# Fitting a nanobody to a polyketide cyclase

This site on a polyketide cyclase poses a mixed chemical problem. Aromatic and aliphatic side chains lie among carboxylates, amides and exposed backbone, so a binder must cover greasy surface while replacing the hydrogen bonds that polar groups make with water.

Target sequence: MTNTSSLQAQKEIAVDFLQLVVAGSIDEAYDNYVNMHGKHHNVYFSSEFASLKHGMIENHAQFPNKRLMVKNVLGDGNLVAVHSNLILKSNEPGMAIIHIFRFDKGKIIEMWDIGQAIPVDSPNRLGAF

Starting nanobody: QVQLQESGGGLVQPGGSLRLSCAASGFTINTYRSSWVRQAPGEGREWVSYISRSGAYKYYARSVKGRFTIARDNVKNTLYLLMDSLKSDDTAVYYCARENVTWLIGQPDIHWGQGTQVTVSS

This is the structural model for those sequences.
């Protein structure tokens, strides 16, 4: 059905957006996939996508060798959630993070992020993944 | 060792101008995001403006946009806030802050200055 095909495309966009950002191709990621009139909910940046985009560019200058390991991709309607392990520096366990994207007309118009740092010592022997 | 020292506050009439300065020591100012944050009596802190680590992005609160300008002098290791067309609502203690902010998760590590009082009264 149209919604199923559209949802699969949205999932692919969400993952590719994150992979481009992590690889340092931030201008490409935003040019391809983001409606810049949209908004985001990272609580440490002003809500315009331009603010977050610049933050991503600066993050890449600080951490040019990030790795993103996608674990689960979930979607319903125009929302996609990407569950991933993000590692800023080698030798660190990284973060468990979820990005949620809302789509309109094939473009990201809204973004959330939620996550936690993964401790090196934990009573949970199965870890975060 | 990290220190932020604000100066340039004072008493000014509505419509006046002030330039706040924030001298940084113990770190290089363009390696962190720099912010001006104000607090009026009995109110929470309001981020008035920030300049990104690289300087490529500047934010202004809606209440000050078009009247205030954030600037940074990397040679003098100093942050500025140029305030024009001041209103009584701008009365507050103004703090500069160094913020270790990233688009990724984690609580930012924020170092605050001591603050400088700005009073706008008729």
């Amino acid at each position: 059905m149209t919604n199923t095909s559209s949802l699969q495309a949205q999932k692919e966009i969400a993952v590719d957006f994150l992979q481009l950002v992590v690889a340092g191709s931030i201008d490409e990621a935003y040019d391809n996939y983001v409606n810049m009139h949209g908004k985001h909910h990272n609580v440490y940046f002003s809500s315009e996508f331009a603010s977050l985009k610049h933050g991503m560019i600066e993050n890449h200058a600080q951490f040019p060798n990030k790795r993103l390991m996608v674990k689960n991709v979930l979607g319903d309607g125009n929302l996609v959630a990407v569950h991933s392990n993000l590692i800023l520096k080698s030798n660190e366990p990284g973060m468990a993070i979820i990005h949620i994207f809302r789509f309109d007309k094939g473009k990201i118009i809204e973004m959330w992020d939620i996550g936690q740092a993964i401790p090196v010592d934990s009573p949970n022997r199965l870890g975060a993944f | 060792q990290v220190q932020l020292q604000e100066s340039g506050g004072g008493l000014v009439q509505p419509g006046g101008s002030l330039r706040l300065s924030c001298a940084a020591s113990g770190f290089t100012i363009n390696t962190y995001r720099s912010s001006w944050v104000r607090q009026a009596p009995g109110e929470g802190r309001e981020w008035v403006s920030y300049i990104s680590r690289s300087g490529a992005y500047k934010y202004y609160a809606r209440s000050v946009k078009g009247r205030f300008t954030i600037a940074r002098d990397n040679v003098k290791n100093t942050l500025y806030l140029l305030m024009d067309s001041l209103k009584s609502d701008d009365t507050a203690v103004y703090y500069c802050a160094r913020e270790n902010v990233t688009w990724l998760i984690g609580q930012p590590d924020i170092h605050w200055g001591q603050g400088t009082q700005v009073t706008v009264s008729s």

All structures and binding changes here come from a computer model's assessment of each variant's interface, not from measurement. Numbering is sequential along each chain and follows no antibody scheme. Each step mutates the binder's parent sequence, meaning the best design so far.

## CDR2 and the middle of CDR3

Step 1. In CDR2, binder Arg53 hydrogen-bonds to target Glu58, while binder Tyr57 rests against target Ala50, Ser51 and His54. Is R53N with Y57L harmful or helpful?

Result: Very harmful, the model predicts. It cannot place the variant reliably, so neither mutation can be singled out.

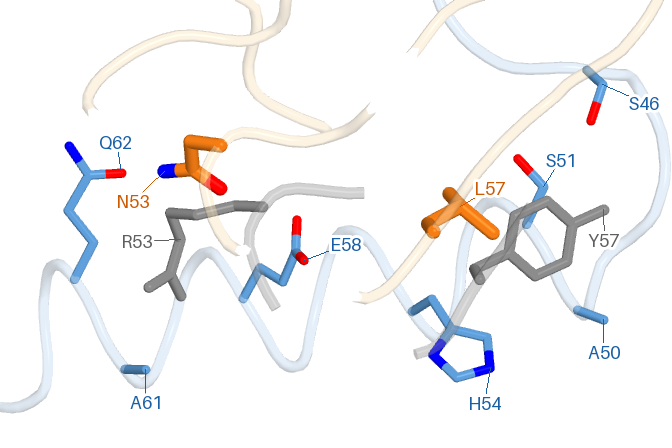
R53N and Y57L near target Ser51, His54 and Glu58, with old side chains gray, new ones orange and target residues blue. The close-ups each come from a single predicted structure, whose polar contacts are dashed; the description keeps to bonds found in a majority of the models.

Step 2. In CDR3, binder Trp103 contacts target Val21, Met56 and His99 and hydrogen-bonds to Asn42 and Asn59. Binder Ile105 lies against target Met95, Ile97, Ile114 and Gly115. Does binding survive W103A with I105V intact?

Result: Yes, and predicted binding improves. Ala103 keeps the backbone bond to target Asn42 and settles against Phe45, Gly55 and Met56, while Val105 retains most of isoleucine's contacts. Binder Arg53 gains a salt bridge to target Glu58. Smaller side chains may let the loop seat more comfortably, and both mutations enter the parent sequence.

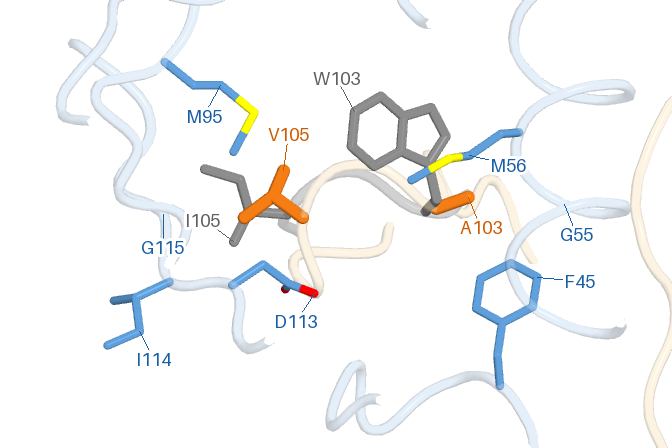
W103A and I105V among target Phe45, Gly55, Met56, Met95 and Ile114.

Step 3. Binder Ala103 sits against target Phe45, Gly55 and Met56. Binder Gln107 touches target Met95 and Gln116 and hydrogen-bonds to the Ala117 backbone. Is binding enhanced by A103W with Q107I?

Result: No, predicted binding is diminished. Tryptophan recovers its earlier contacts, but Ile107 loses glutamine's partners and only grazes target Tyr44. Either change could account for the decline.

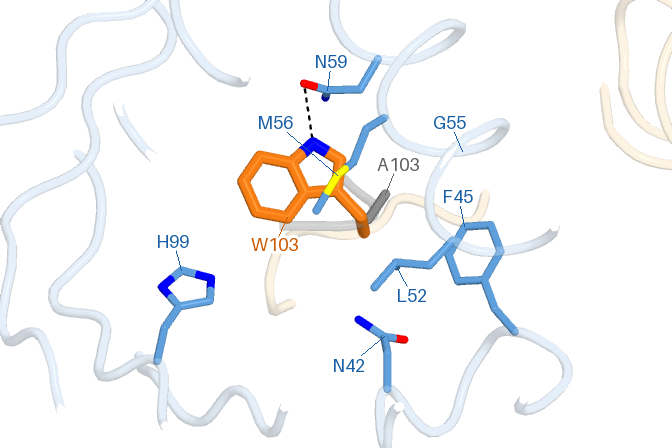
A103W beside target Asn42, Met56, Asn59 and His99.

Step 4. Binder Ala103 also bonds through its backbone to target Asn42. Is A103I alone harmful or helpful?

Result: Severely harmful in the prediction, with no dependable bound arrangement. Size alone is an incomplete explanation, because the larger tryptophan can be accommodated. Isoleucine branches right beside the backbone, which may crowd this close approach.

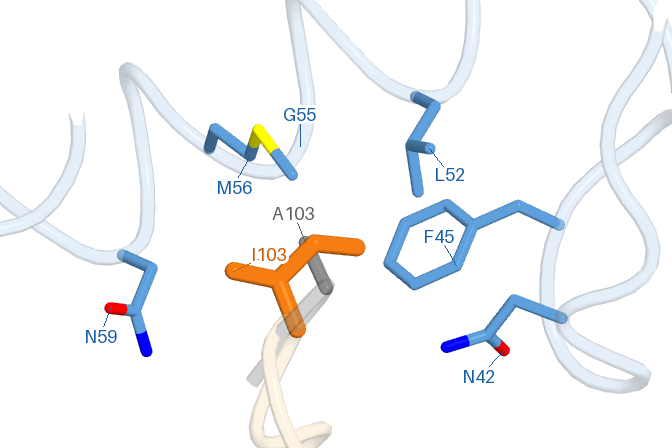
A103I near target Asn42, Phe45, Gly55 and Met56.

## Around target Glu58 and Tyr44

Step 5. Binder Arg53 pairs with target Glu58, and binder Gly106 makes a backbone hydrogen bond to target Asp113. Does binding survive R53S with G106S intact?

Result: Yes, essentially intact, as modelled. Ser53 trades the salt bridge for hydrogen bonds to Glu58. Ser106 adds bonds to target Asn42, Asp113 and the Val43 backbone. Gains and losses may cancel, and the parent sequence is retained.

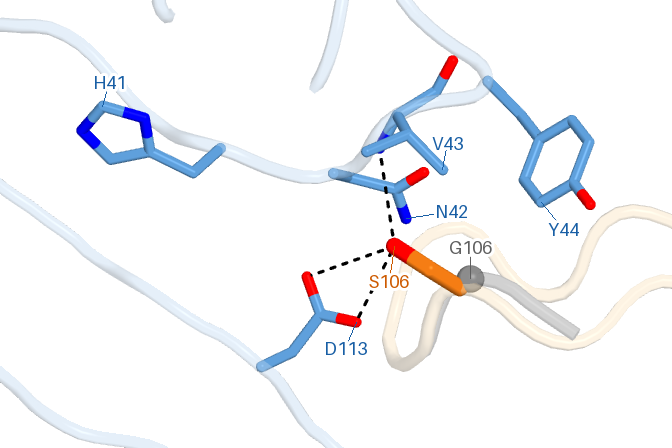
G106S beside target Asn42, Val43, Tyr44 and Asp113.

Step 6. Alongside the Arg53 salt bridge, binder Asn100 in CDR3 hydrogen-bonds to target Gln62. Is binding enhanced by R53T with N100D?

Result: No, it is computed to weaken. Thr53 holds target Glu58 only through its own backbone, and Asp100 touches target Phe63 instead of bonding to Gln62. Lost polar contacts, or a more negative charge near Glu58, could be responsible.

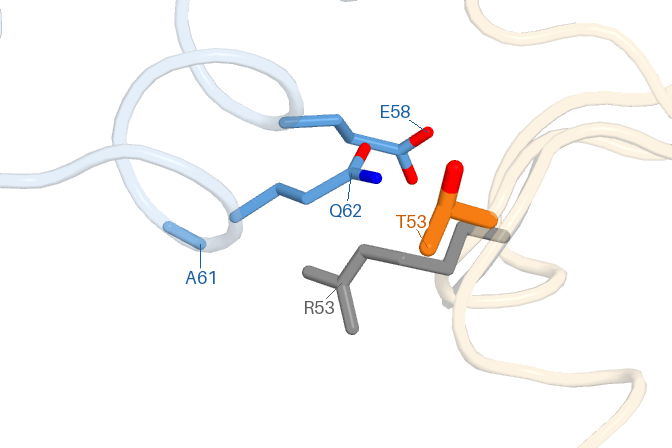
R53T near target Glu58, Ala61 and Gln62.

Step 7. Binder Arg33 in CDR1 hydrogen-bonds to the backbone of target Tyr44, while binder Tyr57 covers target Ser51 and His54. Is R33S with Y57F harmful or helpful?

Result: Apparently very harmful, and the model finds no convincing complex. Serine is probably too short to replace arginine's bond, although removing the tyrosine hydroxyl may also matter.

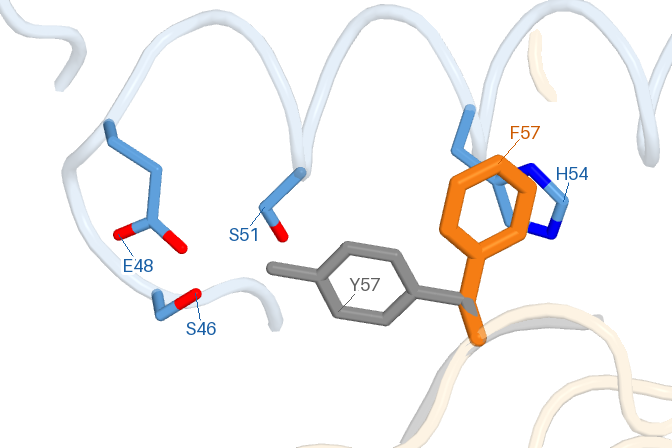
Y57F, overlaid on the parent's pose, near target Ser46, Glu48, Ser51 and His54.

Step 8. Binder Arg33 and Arg53 engage the target's Tyr44 backbone and Glu58 carboxylate, respectively. Does binding survive R33Q with R53L intact?

Result: No, predicted binding weakens sharply, and the binder's placement becomes uncertain. Together with step 7, this suggests that Arg33 matters, though neither step isolates it.

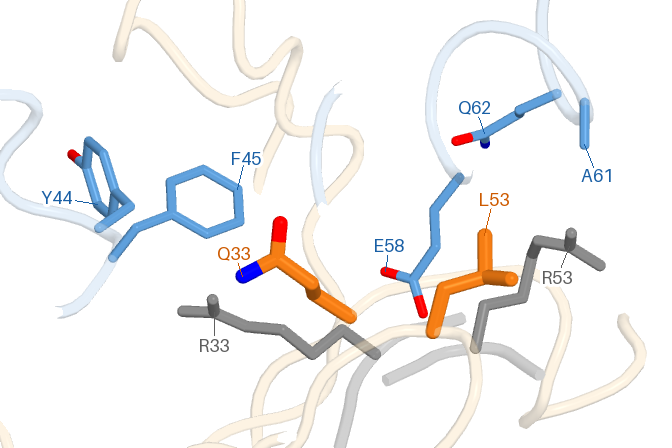
R33Q and R53L with target Tyr44, Phe45, Glu58 and Gln62.

## The CDR2 flank and the strand at target Gln116

Step 9. Binder Tyr57 lies on target Ser51 and His54, and binder Tyr59 on target Ser46. Is binding enhanced by Y57W with Y59N?

Result: No, it is essentially unaltered in the model. Trp57 adds contact with target Ala50 and a hydrogen bond to His54, while Asn59 scarcely reaches Ser46. The larger ring may offset the lost packing, but neither mutation is kept.

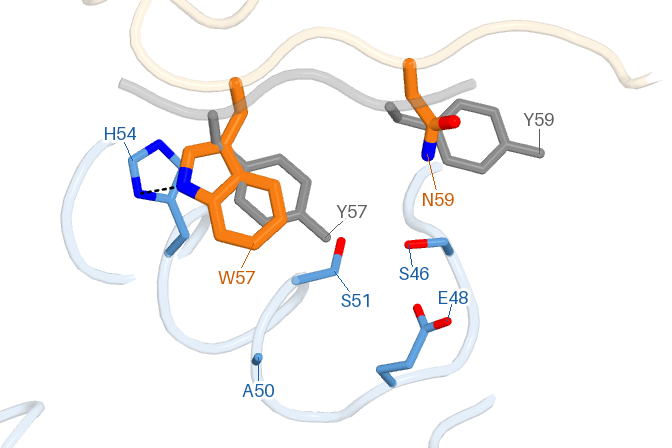
Y57W and Y59N beside target Ser46, Ala50, Ser51 and His54.

Step 10. Binder Gln107 lies along target Met95 and Gln116, bonding to the Ala117 backbone. Is Q107L harmful or helpful?

Result: Helpful, according to the prediction. Leucine gives up the hydrogen bond but fits against target Met95, Gly115 and Gln116, suggesting that nonpolar packing is worth more here. Isoleucine missed this patch in step 3, so shape or the accompanying Trp103 may matter too. Q107L joins the parent sequence.

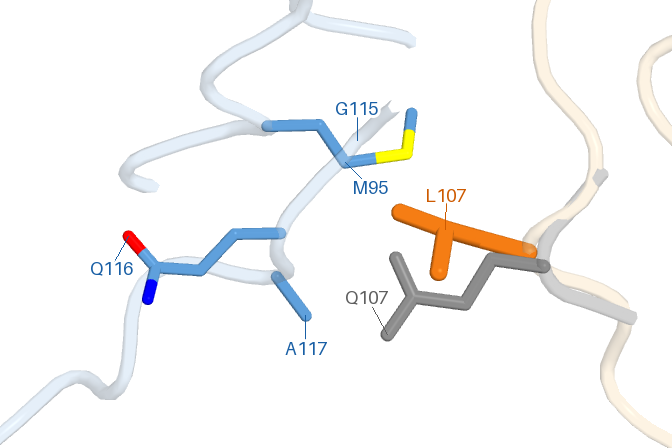
Q107L against target Met95, Gly115, Gln116 and Ala117.

Step 11. Binder Ser54 bonds to target Glu58 through both backbone and hydroxyl, and binder Tyr59 touches target Ser46. Does binding survive S54T with Y59T intact?

Result: No, modelled binding weakens. Thr54 keeps the hydrogen bonds and presses on Glu58, but the binder's Arg53 salt bridge disappears and Thr59 hardly meets Ser46. Crowding by the added methyl group or loss of the ring could explain this.

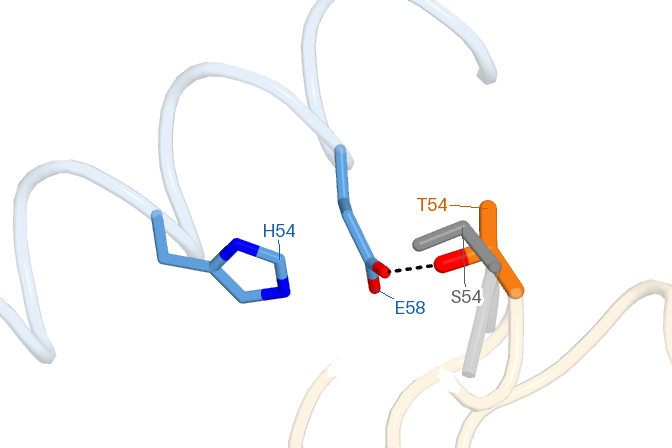
S54T beside target His54 and Glu58.

Step 12. Binder Leu107 covers target Met95, Gly115 and Gln116, whereas binder Ile110 just brushes target Tyr44. Is binding enhanced by L107H with I110E?

Result: No, it is predicted to fall steeply. His107 retains only Met95, and Glu110 stays marginal to Tyr44. Polar replacements probably suit these surfaces poorly, though the contacts hardly explain so large a drop.

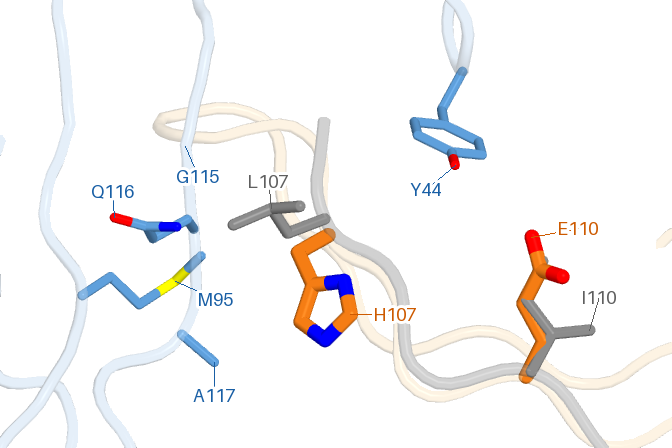
L107H and I110E near target Tyr44, Met95, Gly115 and Gln116.

## The CDR2 turn and the far side of CDR3

Step 13. Binder Arg53 and Ser54 both grip target Glu58. Is R53P with S54T harmful or helpful?

Result: Harmful, by the model's estimate. Pro53 makes little contact with Glu58, while Thr54 again preserves its bonds. Proline has neither a positive charge nor a backbone NH to offer, but threonine may share the blame.

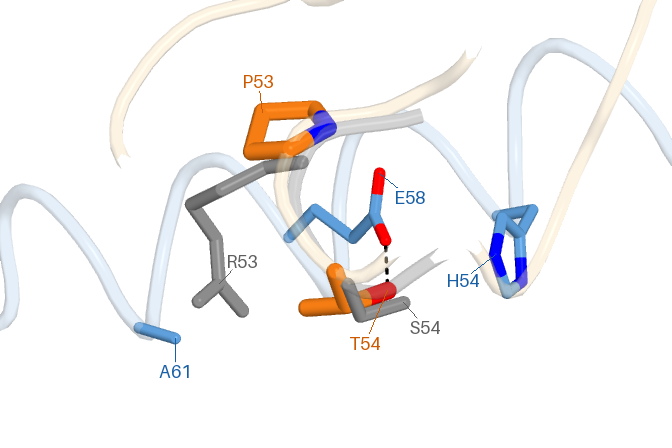
R53P and S54T near target His54, Glu58 and Ala61.

Step 14. Binder Gly106 bonds through its backbone to target Asp113, and binder Pro108 rests on target Tyr44. Does binding survive G106S with P108A intact?

Result: Yes, and it is expected to improve. Ser106 keeps the backbone bond and adds hydrogen bonds to target Asn42, Asp113 and the Val43 backbone, while Ala108 still touches Tyr44. This network plausibly helps, but it brought no net gain in step 5, so the accompanying residues may matter. Both mutations enter the parent sequence.

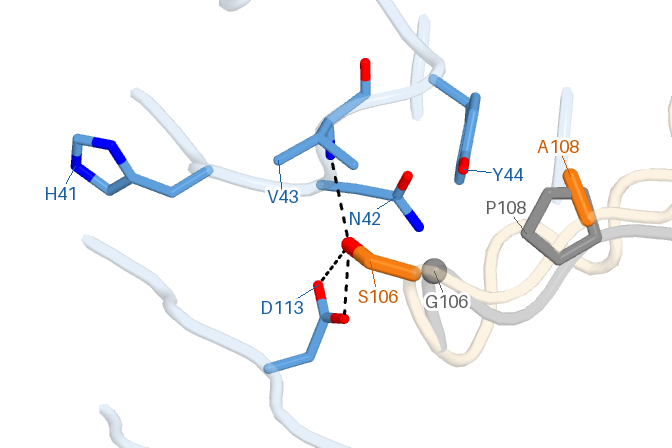
G106S and P108A with target Asn42, Val43, Tyr44 and Asp113.

Step 15. Binder Arg53 forms its salt bridge with target Glu58, and binder Ile110 now rests against target Tyr44. Is binding enhanced by R53H with I110Y?

Result: No, predicted binding is greatly diminished. His53 hydrogen-bonds to target Glu58 and touches Gln62, while Tyr110 only skims Tyr44. Losing both the charge pair and the aliphatic packing is a possible cause.

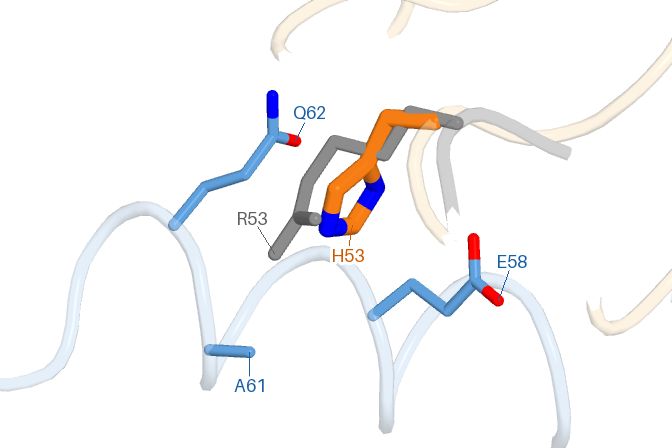
R53H near target Glu58, Ala61 and Gln62.

## The whole interface

The best design comes from step 14 and carries W103A, I105V, G106S, Q107L and P108A. Its interface is confidently modelled, and its predicted binding is far better than the starting nanobody's.

Final sequence: QVQLQESGGGLVQPGGSLRLSCAASGFTINTYRSSWVRQAPGEGREWVSYISRSGAYKYYARSVKGRFTIARDNVKNTLYLLMDSLKSDDTAVYYCARENVTALVSLADIHWGQGTQVTVSS

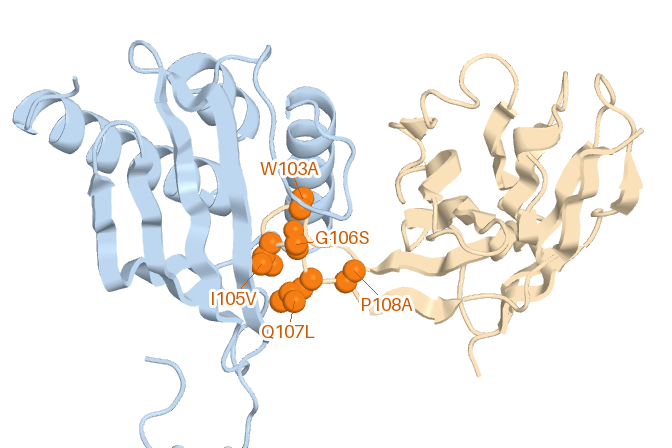
The final complex, with the target pale blue, the binder pale orange and side chains that differ from the start as orange spheres.

In CDR3, the predictions favor compact Ala103 together with Val105, both bonding through their backbones to target Asn42. Between them, the unchanged Leu104 contacts target Val21, Lys66 and Leu86. The predictions also favor a small hydroxyl side chain at 106, paired with Ala108, and leucine at 107 against target Met95, the only gain traced to a single mutation.

Elsewhere, they favor keeping binder Arg33 for the target's Tyr44 backbone, hydrogen-bond donors at binder positions 52 to 54 around target Glu58, an aromatic ring at 57 against target His54, and aliphatic Ile110 beside target Tyr44.

The clearest thing to avoid is isoleucine at 103. Replacing Arg33 or Ile110, putting threonine at 54, or exchanging Arg53 for any tested residue but serine also accompanies weaker predicted binding, although that evidence comes entirely from paired mutations.